# Mutating an antibody Fv against a PadR domain protein

The target was the transcription regulator PadR N-terminal domain-containing protein.

Target sequence: MKHTGRHTGAFLLLFLTEGDSYGGRLLQKCEEELPLNPIDSAILYRTLKTLEKEGAVESYLDTSNQDKPMKMYKITTVGKRKLEDFQIDIEEKIKNLSFFLNKYKKWRESNHD

Starting Fv, numbered sequentially along each chain: VH: EVQLQQSGPELVKPGASVKMSCKASGYIFTDYDMHWVKQKPGQGLEWIGYIKPKKGDTKYNEKFKGKATLTSDKSSSTAYMELSSLTSEDSAVYYCARLTNKPYWGQGTLVTVSA VL: DIVMTQSPATLSVTPGDRVSLSCRASQSIIRFLHWYRQKSHESPRLLIKYADLRASGIPSRFSGSGSGSDFTLSINSVEPEDVGVYYCQNSFTVTITFGSGTKLEIK

Predicted structure:
């Protein structure tokens, strides 16, 4: 199944609304915030690359630490629009998934009630 | 390793104020809200409020507005809570906590208000 | 604010018993419900997050269920080390609220 990564972009854009960040910091946010974190380093950087190609994020080099410059990511106006589209899509998917869970529960219960 | 180290116990008189600290380490202090929780002896947990260290924004439980003041210092990664106009009802253990998917709690600061 | 109601207030059990602790929210909090255990003189420790996900290092005898406004913490075989007070916590709203707690005792 190859569909689990489609919402990775939504979470990364959502975290970037809290401020510009770098990949390692975003990876930590995923681990600390998501109830079930499917996002590893490979998925994260692939998704950031895709979002940048789509214009949803911009990257820049932060040289304030002269010893180790860091690649920072910033959400764009395009990214905020995509985030809104993600919200709508996720709500629609929750409706169908909720229907499934309710029907399954009723099926299980009908054999005992 | 995430740690929240709170200041030591306080024995104070009614009407005074007390300020306690919560020093964070092992994570980016400005990335997460710091929450404060009260627990009177033998009683449950009561949320006081939070501070967002990045800009200093706060949110308080209405019960604690005017009683508690939350501040922080980004340079030392330390959150503070000041309790004013102390009464015996303020005698409790006070926790700081980072209440994310992986919560971390301080060890608590005991405040005893005694005449 | 969302009121969290826990029952029973106290639960006295024998080691090996299966027990269930109830938590009810005054409105739907979907699955934004967490369970903590607090042992005497300790900080609360997370047991279950998001209604049914066991926190890291928590034994499999602990499980959670429910969604919306009704939630249950189950311990399928109580051990003496499980003595403590169990709190549910709402995180659905900006204002955090805790239940009043269920004290688990060994007879």
């Amino acid at each position: 199944m190859k569909h689990t990564g489609r919402h990775t972009g939504a979470f990364l854009l959502l975290f970037l609304t809290e401020g510009d960040s770098y990949g390692g910091r975003l990876l930590q946010k995923c681990e600390e915030e998501l109830p079930l974190n499917p996002i590893d380093s490979a998925i994260l950087y692939r998704t950031l690359k895709t979002l940048e190609k789509e214009g949803a994020v911009e990257s820049y080099l932060d040289t304030s630490n002269q010893d180790k410059p860091m690649k920072m990511y910033k959400i764009t106006t395009v990214g905020k629009r995509k985030l809104e589209d993600f919200q709508i899509d996720i709500e629609e998917k929750i409706k169908n998934l909720s229907f499934f869970l309710n029907k399954y529960k009723k099926w299980r219960e009908s054999n005992h009630d | 390793e995430v740690q929240l180290q709170q200041s030591g116990p306080e024995l104070v008189k009614p009407g005074a104020s007390v300020k306690m600290s919560c020093k964070a380490s092992g994570y980016i202090f400005t990335d997460y809200d710091m929450h404060w929780v009260k627990q009177k002896p033998g009683q449950g947990l009561e949320w006081i409020g939070y501070i967002k260290p990045k800009k200093g924004d706060t949110k308080y439980n209405e019960k604690f507005k005017g009683k508690a003041t939350l501040t922080s210092d980004k340079s030392s990664s330390t959150a503070y809570m000041e309790l004013s106009s102390l009464t015996s009802e303020d005698s409790a253990v006070y926790y700081c906590a980072r209440l994310t998917n992986k919560p971390y709690w301080g060890q608590g600061t005991l405040v005893t208000v005694s005449a | 604010d969302i009121v969290m109601t826990q029952s029973p207030a106290t639960l006295s059990v024998t080691p090996g018993d299966r027990v269930s602790l109830s938590c009810r929210a005054s409105q739907s909090i979907i699955r934004f419900l967490h369970w903590y255990r607090q042992k005497s003189h300790e900080s609360p420790r997370l047991l279950i997050k998001y209604a049914d996900l066991r926190a890291s290092g928590i034994p499999s005898r602990f499980s959670g269920s429910g969604s919306g406004s009704d939630f249950t913490l189950s311990i399928n075989s109580v051990e003496p080390e499980d003595v403590g007070v169990y709190y549910c916590q709402n995180s659905f709203t900006v204002t955090i609220t805790f239940g009043s707690g269920t004290k688990l005792e060994i007879k």

All structures and outcomes here came from a structure prediction model, and none has been checked experimentally.

## Heavy Y32→K + heavy R98→H + heavy N101→R

Heavy Y32 in CDR-H1 lay against target K29. In CDR-H3, R98 formed a salt bridge with target E32, while N101 rested on target E32 and E33 and hydrogen-bonded to the backbone of E32 and L34. Per the model, binding fell below that of the starting design. No reliable pose emerged, and the loss could not be assigned to any one mutation.

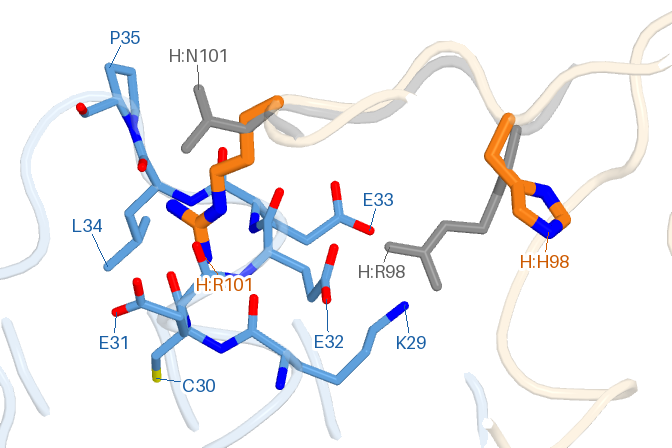
Heavy N101→R and R98→H overlaid on the earlier pose near target E32, E33 and L34, with old side chains gray, new ones orange and target residues blue. Dashes in these pictures mark polar contacts in a single prediction; the text counts only contacts that most of the models share.

## Heavy I28→W

Heavy I28 in CDR-H1 leaned on target R25. With tryptophan there, the predicted hold tightened, and this became the best design so far. The indole kept R25 and also reached target Y22 and Q28, probably because a broad ring covered more of this surface. Heavy N101 also gained a hydrogen bond to the backbone of target E31.

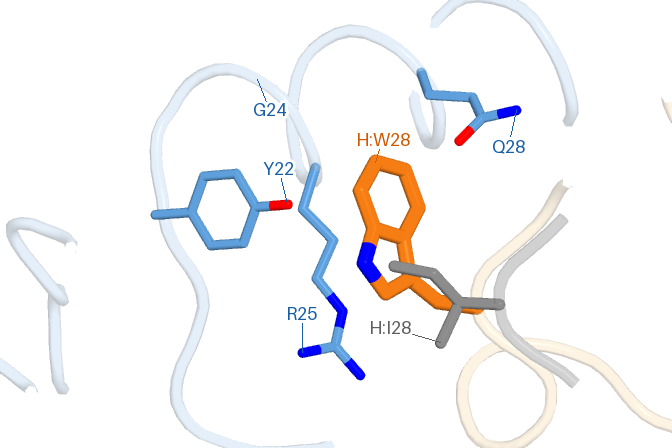
Heavy I28→W beside target Y22, R25 and Q28.

## Heavy W28→S + heavy K102→N + light Y50→N

Heavy W28 covered target Y22, R25 and Q28, heavy K102 in CDR-H3 paired with target E31, and light Y50 in CDR-L2 sat on target P35. The model indicated a much weaker interface and could not place the antibody with confidence. Giving up aromatic surface and a salt bridge together was the likely cost.

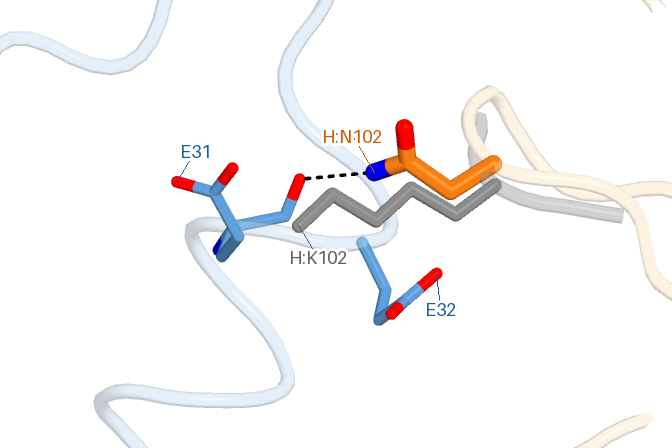
Heavy K102→N near target E31 and E32.

## Heavy G26→F + heavy Y32→D + light Y50→R

Heavy G26 in CDR-H1 only grazed target Q28, heavy Y32 now lay across target K29, E32 and E33, and light Y50 met target P35. Predicted binding dropped steeply, with no dependable pose. An aspartate close to the target's glutamates was one plausible cause among several.

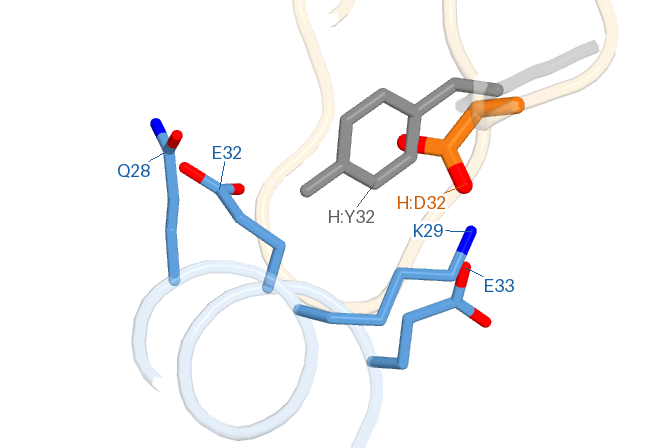
Heavy Y32→D overlaid on the earlier pose near target K29, E32 and E33.

## Heavy G26→Y

Here heavy G26, at the fringe of target Q28, was changed alone. The modelled hold stayed about the same, and the mutation was not kept. Tyrosine also just brushed Q28, so the ring apparently found little to cover, although heavy T100 picked up packing against target E32.

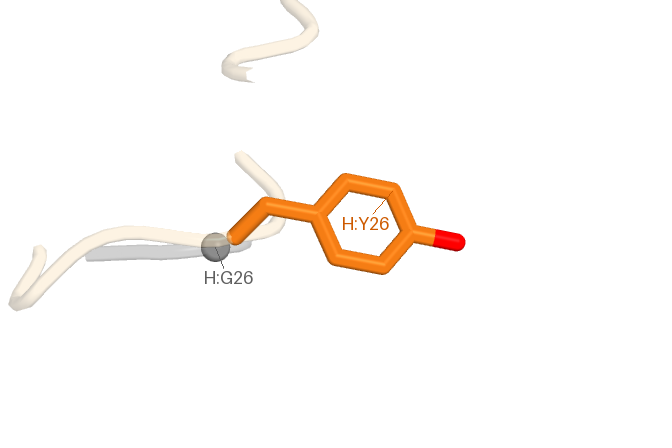
Heavy G26→Y, with no target residue near enough to draw.

## Heavy D31→T + heavy Y32→H + light Y50→N

Heavy D31 in CDR-H1 made a salt bridge with target R25 and a backbone hydrogen bond to target K29. Heavy Y32 spanned target K29, E32 and E33, and light Y50 touched target P35. The model had the interface weakening sharply and gave no trustworthy placement. Threonine could not supply the aspartate's charge, and both tyrosines gave way to smaller residues, so the losses may have compounded.

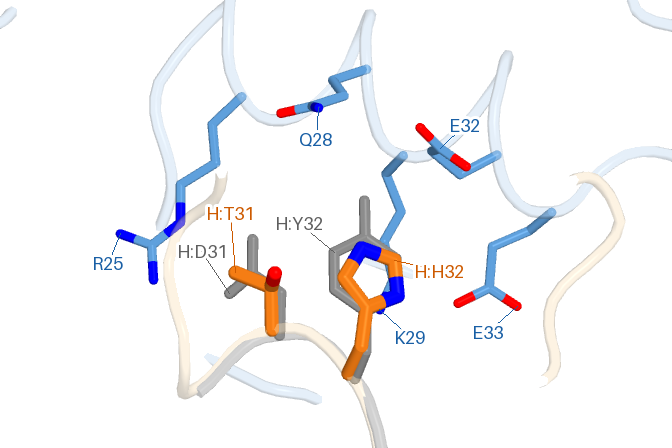
Heavy Y32→H and D31→T overlaid on the earlier pose near target R25, K29, E32 and E33.

## Heavy W28→I + heavy K54→R + light V94→D

Heavy W28 lay on target Y22, R25 and Q28, and heavy K54 in CDR-H2 hydrogen-bonded to the backbone of target E18. Light V94 in CDR-L3 had no lasting contact. Predicted binding declined against the best design so far. Arginine kept the E18 bond and aspartate stayed off the target, but isoleucine reached only R25, making the lost tryptophan the likeliest cause.

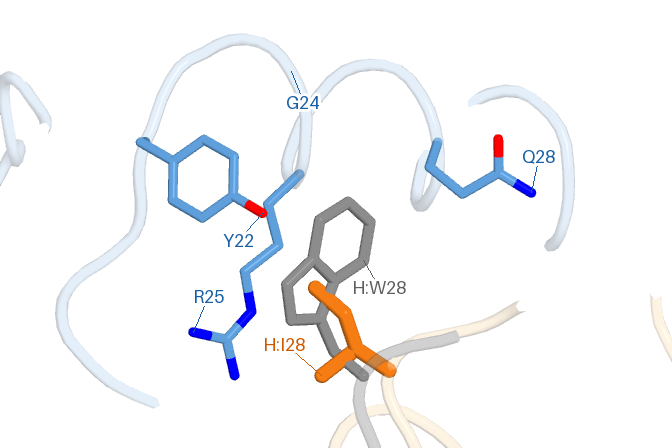
Heavy W28→I beside target Y22, R25 and Q28.

## Heavy Y32→N

This variant replaced only the heavy-chain tyrosine lying across target K29, E32 and E33. With asparagine there, the predicted hold loosened greatly and no convincing pose remained. The ring probably supplied a broad surface for the aliphatic stems of those charged side chains, which would also fit the earlier variants carrying lysine, aspartate or histidine here.

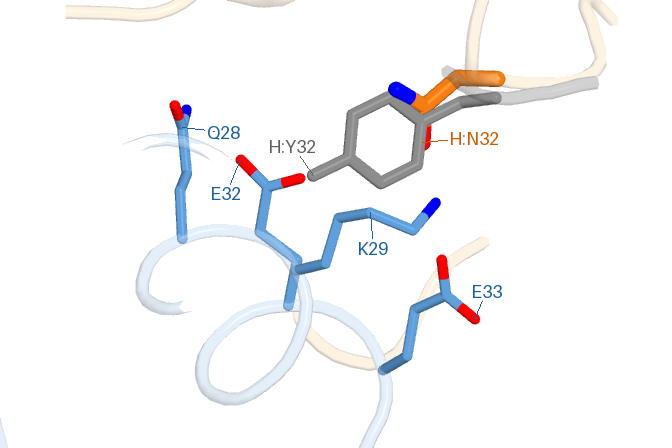
Heavy Y32→N near target K29, E32 and E33.

## Heavy R98→Y + heavy K102→R + light L53→F

Heavy R98 and K102 formed salt bridges with target E32 and E31, respectively, and light L53 in CDR-L2 nestled against target P35 and L36. The model gave a far weaker interface without a settled pose. Losing the charge at heavy 98 was a reasonable suspect, though either of the other, bulkier replacements could have fitted poorly.

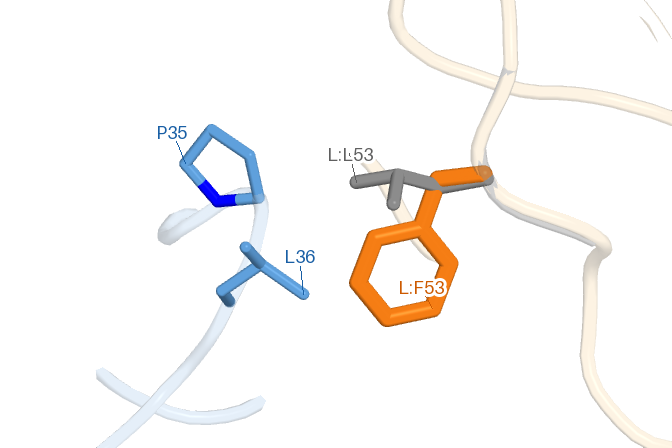
Light L53→F overlaid on the earlier pose beside target P35 and L36.

## Heavy G26→K + heavy T100→E + light Y50→P

Heavy G26 skimmed target Q28, heavy T100 in CDR-H3 hydrogen-bonded to target E32 and its backbone, and light Y50 rested on target P35. Computed binding fell a long way, and the placement was uncertain. Glutamate may have been repelled by E32, while proline removed a ring and may have distorted CDR-L2.

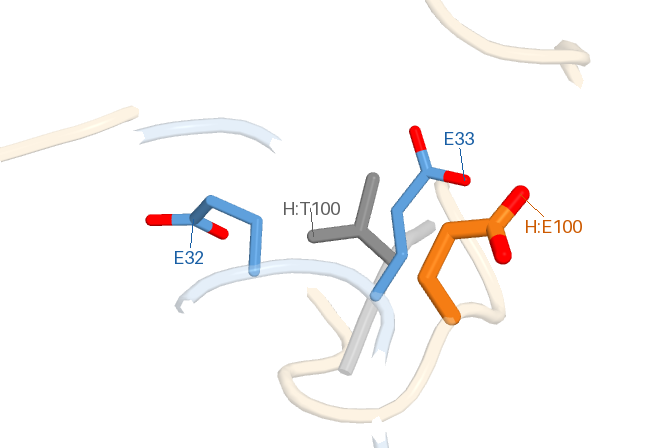
Heavy T100→E near target E32 and E33.

## Heavy T100→R

Heavy T100, hydrogen-bonded to target E32, was now changed alone. The predicted hold became much looser, again without a reliable pose. Since the variants with either charge here fared badly, the position probably needed a small hydrogen-bonding residue more than a charge complementary to E32.

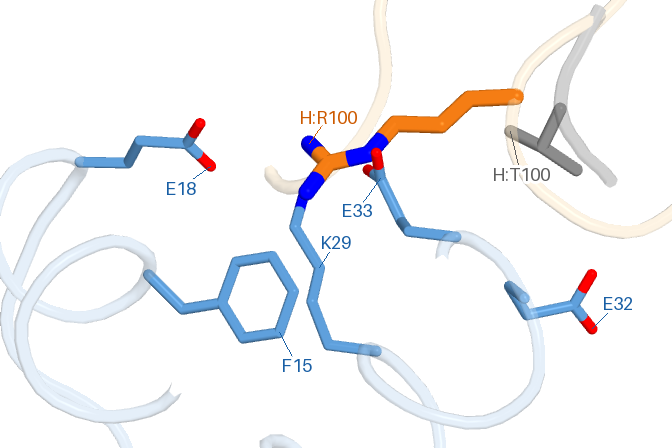
Heavy T100→R overlaid on the earlier pose near target K29, E32 and E33.

## Heavy R98→N + heavy N101→A + heavy Y104→N

Within CDR-H3, R98 paired with target E32, N101 bonded to the backbone of target E31, E32 and L34, and Y104 lightly touched target E32. The model pointed to a severely weakened interface and found no credible pose. Stripping charge and hydrogen-bonding capacity from around E32 together probably accounted for it.

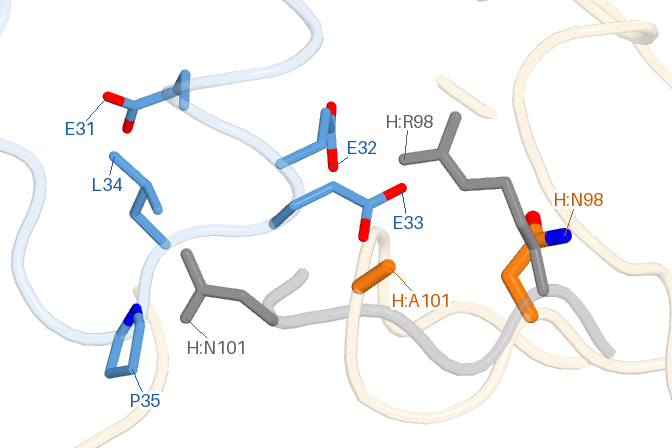
Heavy N101→A and R98→N overlaid on the earlier pose near target E31, E32 and L34.

## Heavy N101→E

Heavy N101 sat against target E32 and E33, bonding to the backbone where the helix gave way to a loop. Per the model, binding fell far below the best design so far, and no firm pose survived. Glutamate lacked the amide's hydrogen-bond donor and brought negative charge to an acidic patch. With the arginine and alanine variants also down, a compact amide appeared to fit best.

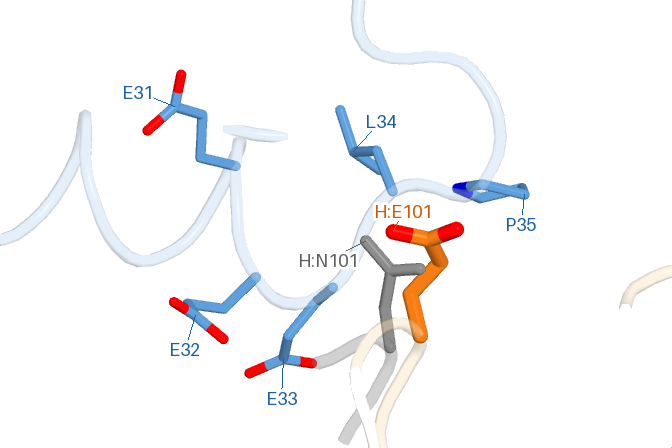
Heavy N101→E near target E31, E32, E33 and L34.

## Heavy K54→R

Heavy K54, bonded to the backbone of target E18, was changed by itself this time. The predicted hold tightened, and the variant became the best design so far. Arginine kept the bond and added packing on E18, which apparently outweighed the like charge of nearby target R25. The earlier decline with this arginine therefore probably came from the mutations accompanying it.

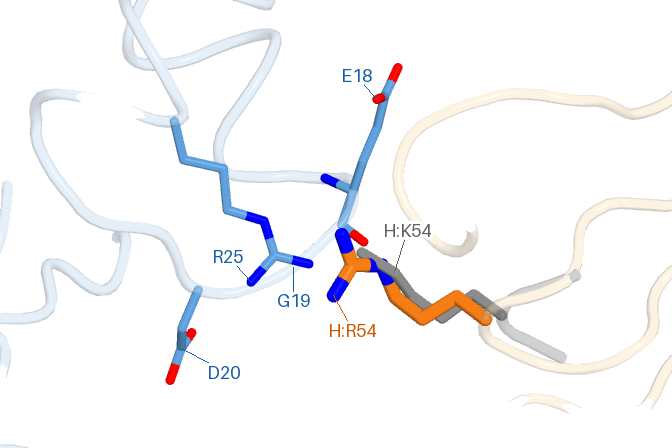
Heavy K54→R beside target E18, G19 and R25.

## Light D52→N + light F92→G + light V94→D

Neither light D52 in CDR-L2 nor F92 and V94 in CDR-L3 touched the target consistently. The model showed a much weaker interface. The replacements made no stable contacts either, so contacts did not explain the result, although altered loop structure was possible.

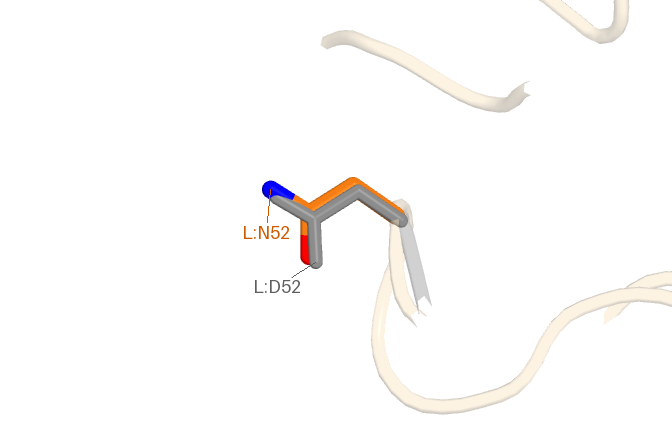
Light D52→N, with the old binder overlaid on the new pose and no target residue near enough to draw.

## Light R31→F

Light R31 in CDR-L1 had no persistent partner on the target. Predicted binding was essentially unchanged, and the best design so far stood. Phenylalanine found no partner either, as expected for a position outside the interface.

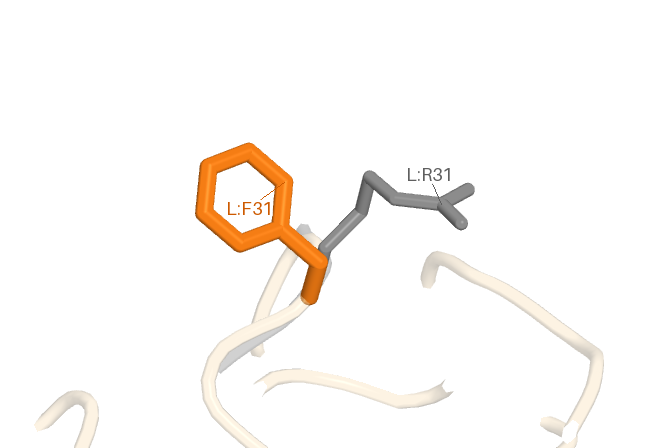
Light R31→F, with no target residue within drawing range.

## Heavy K55→D + heavy P103→S + light R31→F

Heavy K55 in CDR-H2, heavy P103 in CDR-H3 and light R31 all lacked regular target contacts. With these mutations present, the modelled hold tightened, and all were kept. None of the new residues engaged the target steadily, but heavy K102 gained a salt bridge and heavy Y104 a hydrogen bond with target E32, while heavy N101 lost its backbone-to-backbone bond to that residue. Removing the proline may have let CDR-H3 resettle, but neither heavy mutation was tried alone.

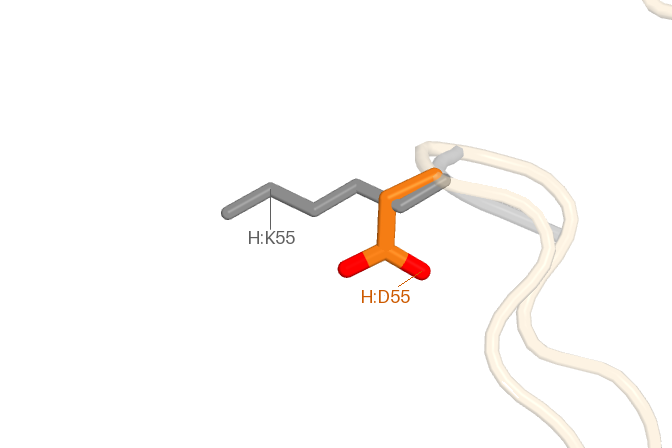
Heavy K55→D, with no target residue close enough to show.

## The final design and the target's preferences

That last variant was the best overall, carrying heavy I28→W + heavy K54→R + heavy K55→D + heavy P103→S + light R31→F. Its predicted binding was far better than at the start, with moderate confidence in the interface.

Final sequence: VH: EVQLQQSGPELVKPGASVKMSCKASGYWFTDYDMHWVKQKPGQGLEWIGYIKPRDGDTKYNEKFKGKATLTSDKSSSTAYMELSSLTSEDSAVYYCARLTNKSYWGQGTLVTVSA VL: DIVMTQSPATLSVTPGDRVSLSCRASQSIIFFLHWYRQKSHESPRLLIKYADLRASGIPSRFSGSGSGSDFTLSINSVEPEDVGVYYCQNSFTVTITFGSGTKLEIK

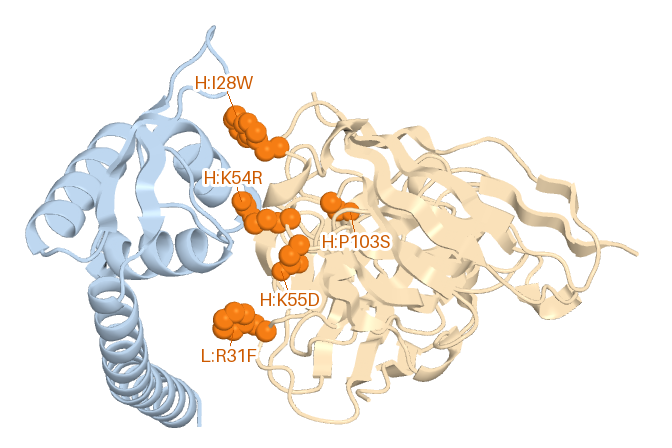
The whole final complex, with the target pale blue, the binder pale orange and side chains differing from the start as orange spheres.

Around target E31, E32 and E33, the predictions favored positive side chains at heavy 98 and 102, a compact amide at heavy 101 and a small polar residue at heavy 100, with heavy Y104 bonding to E32. Along the helix bearing target R25, Q28 and K29, they favored tryptophan at heavy 28 and tyrosine at heavy 32, while heavy T30 and D31 met R25 with a hydrogen bond and a salt bridge. Arginine at heavy 54 suited target E18 and G19, and light Y50 and L53 gave nonpolar cover to target P35 and L36. Support for heavy 31, 98 and 102 and for light 50 and 53 rested only on contacts and combined mutations.

The predictions argued against shrinking the CDR-H1 aromatics, putting a long charged side chain at heavy 100 or 101, and assuming that residues away from the target could be changed freely.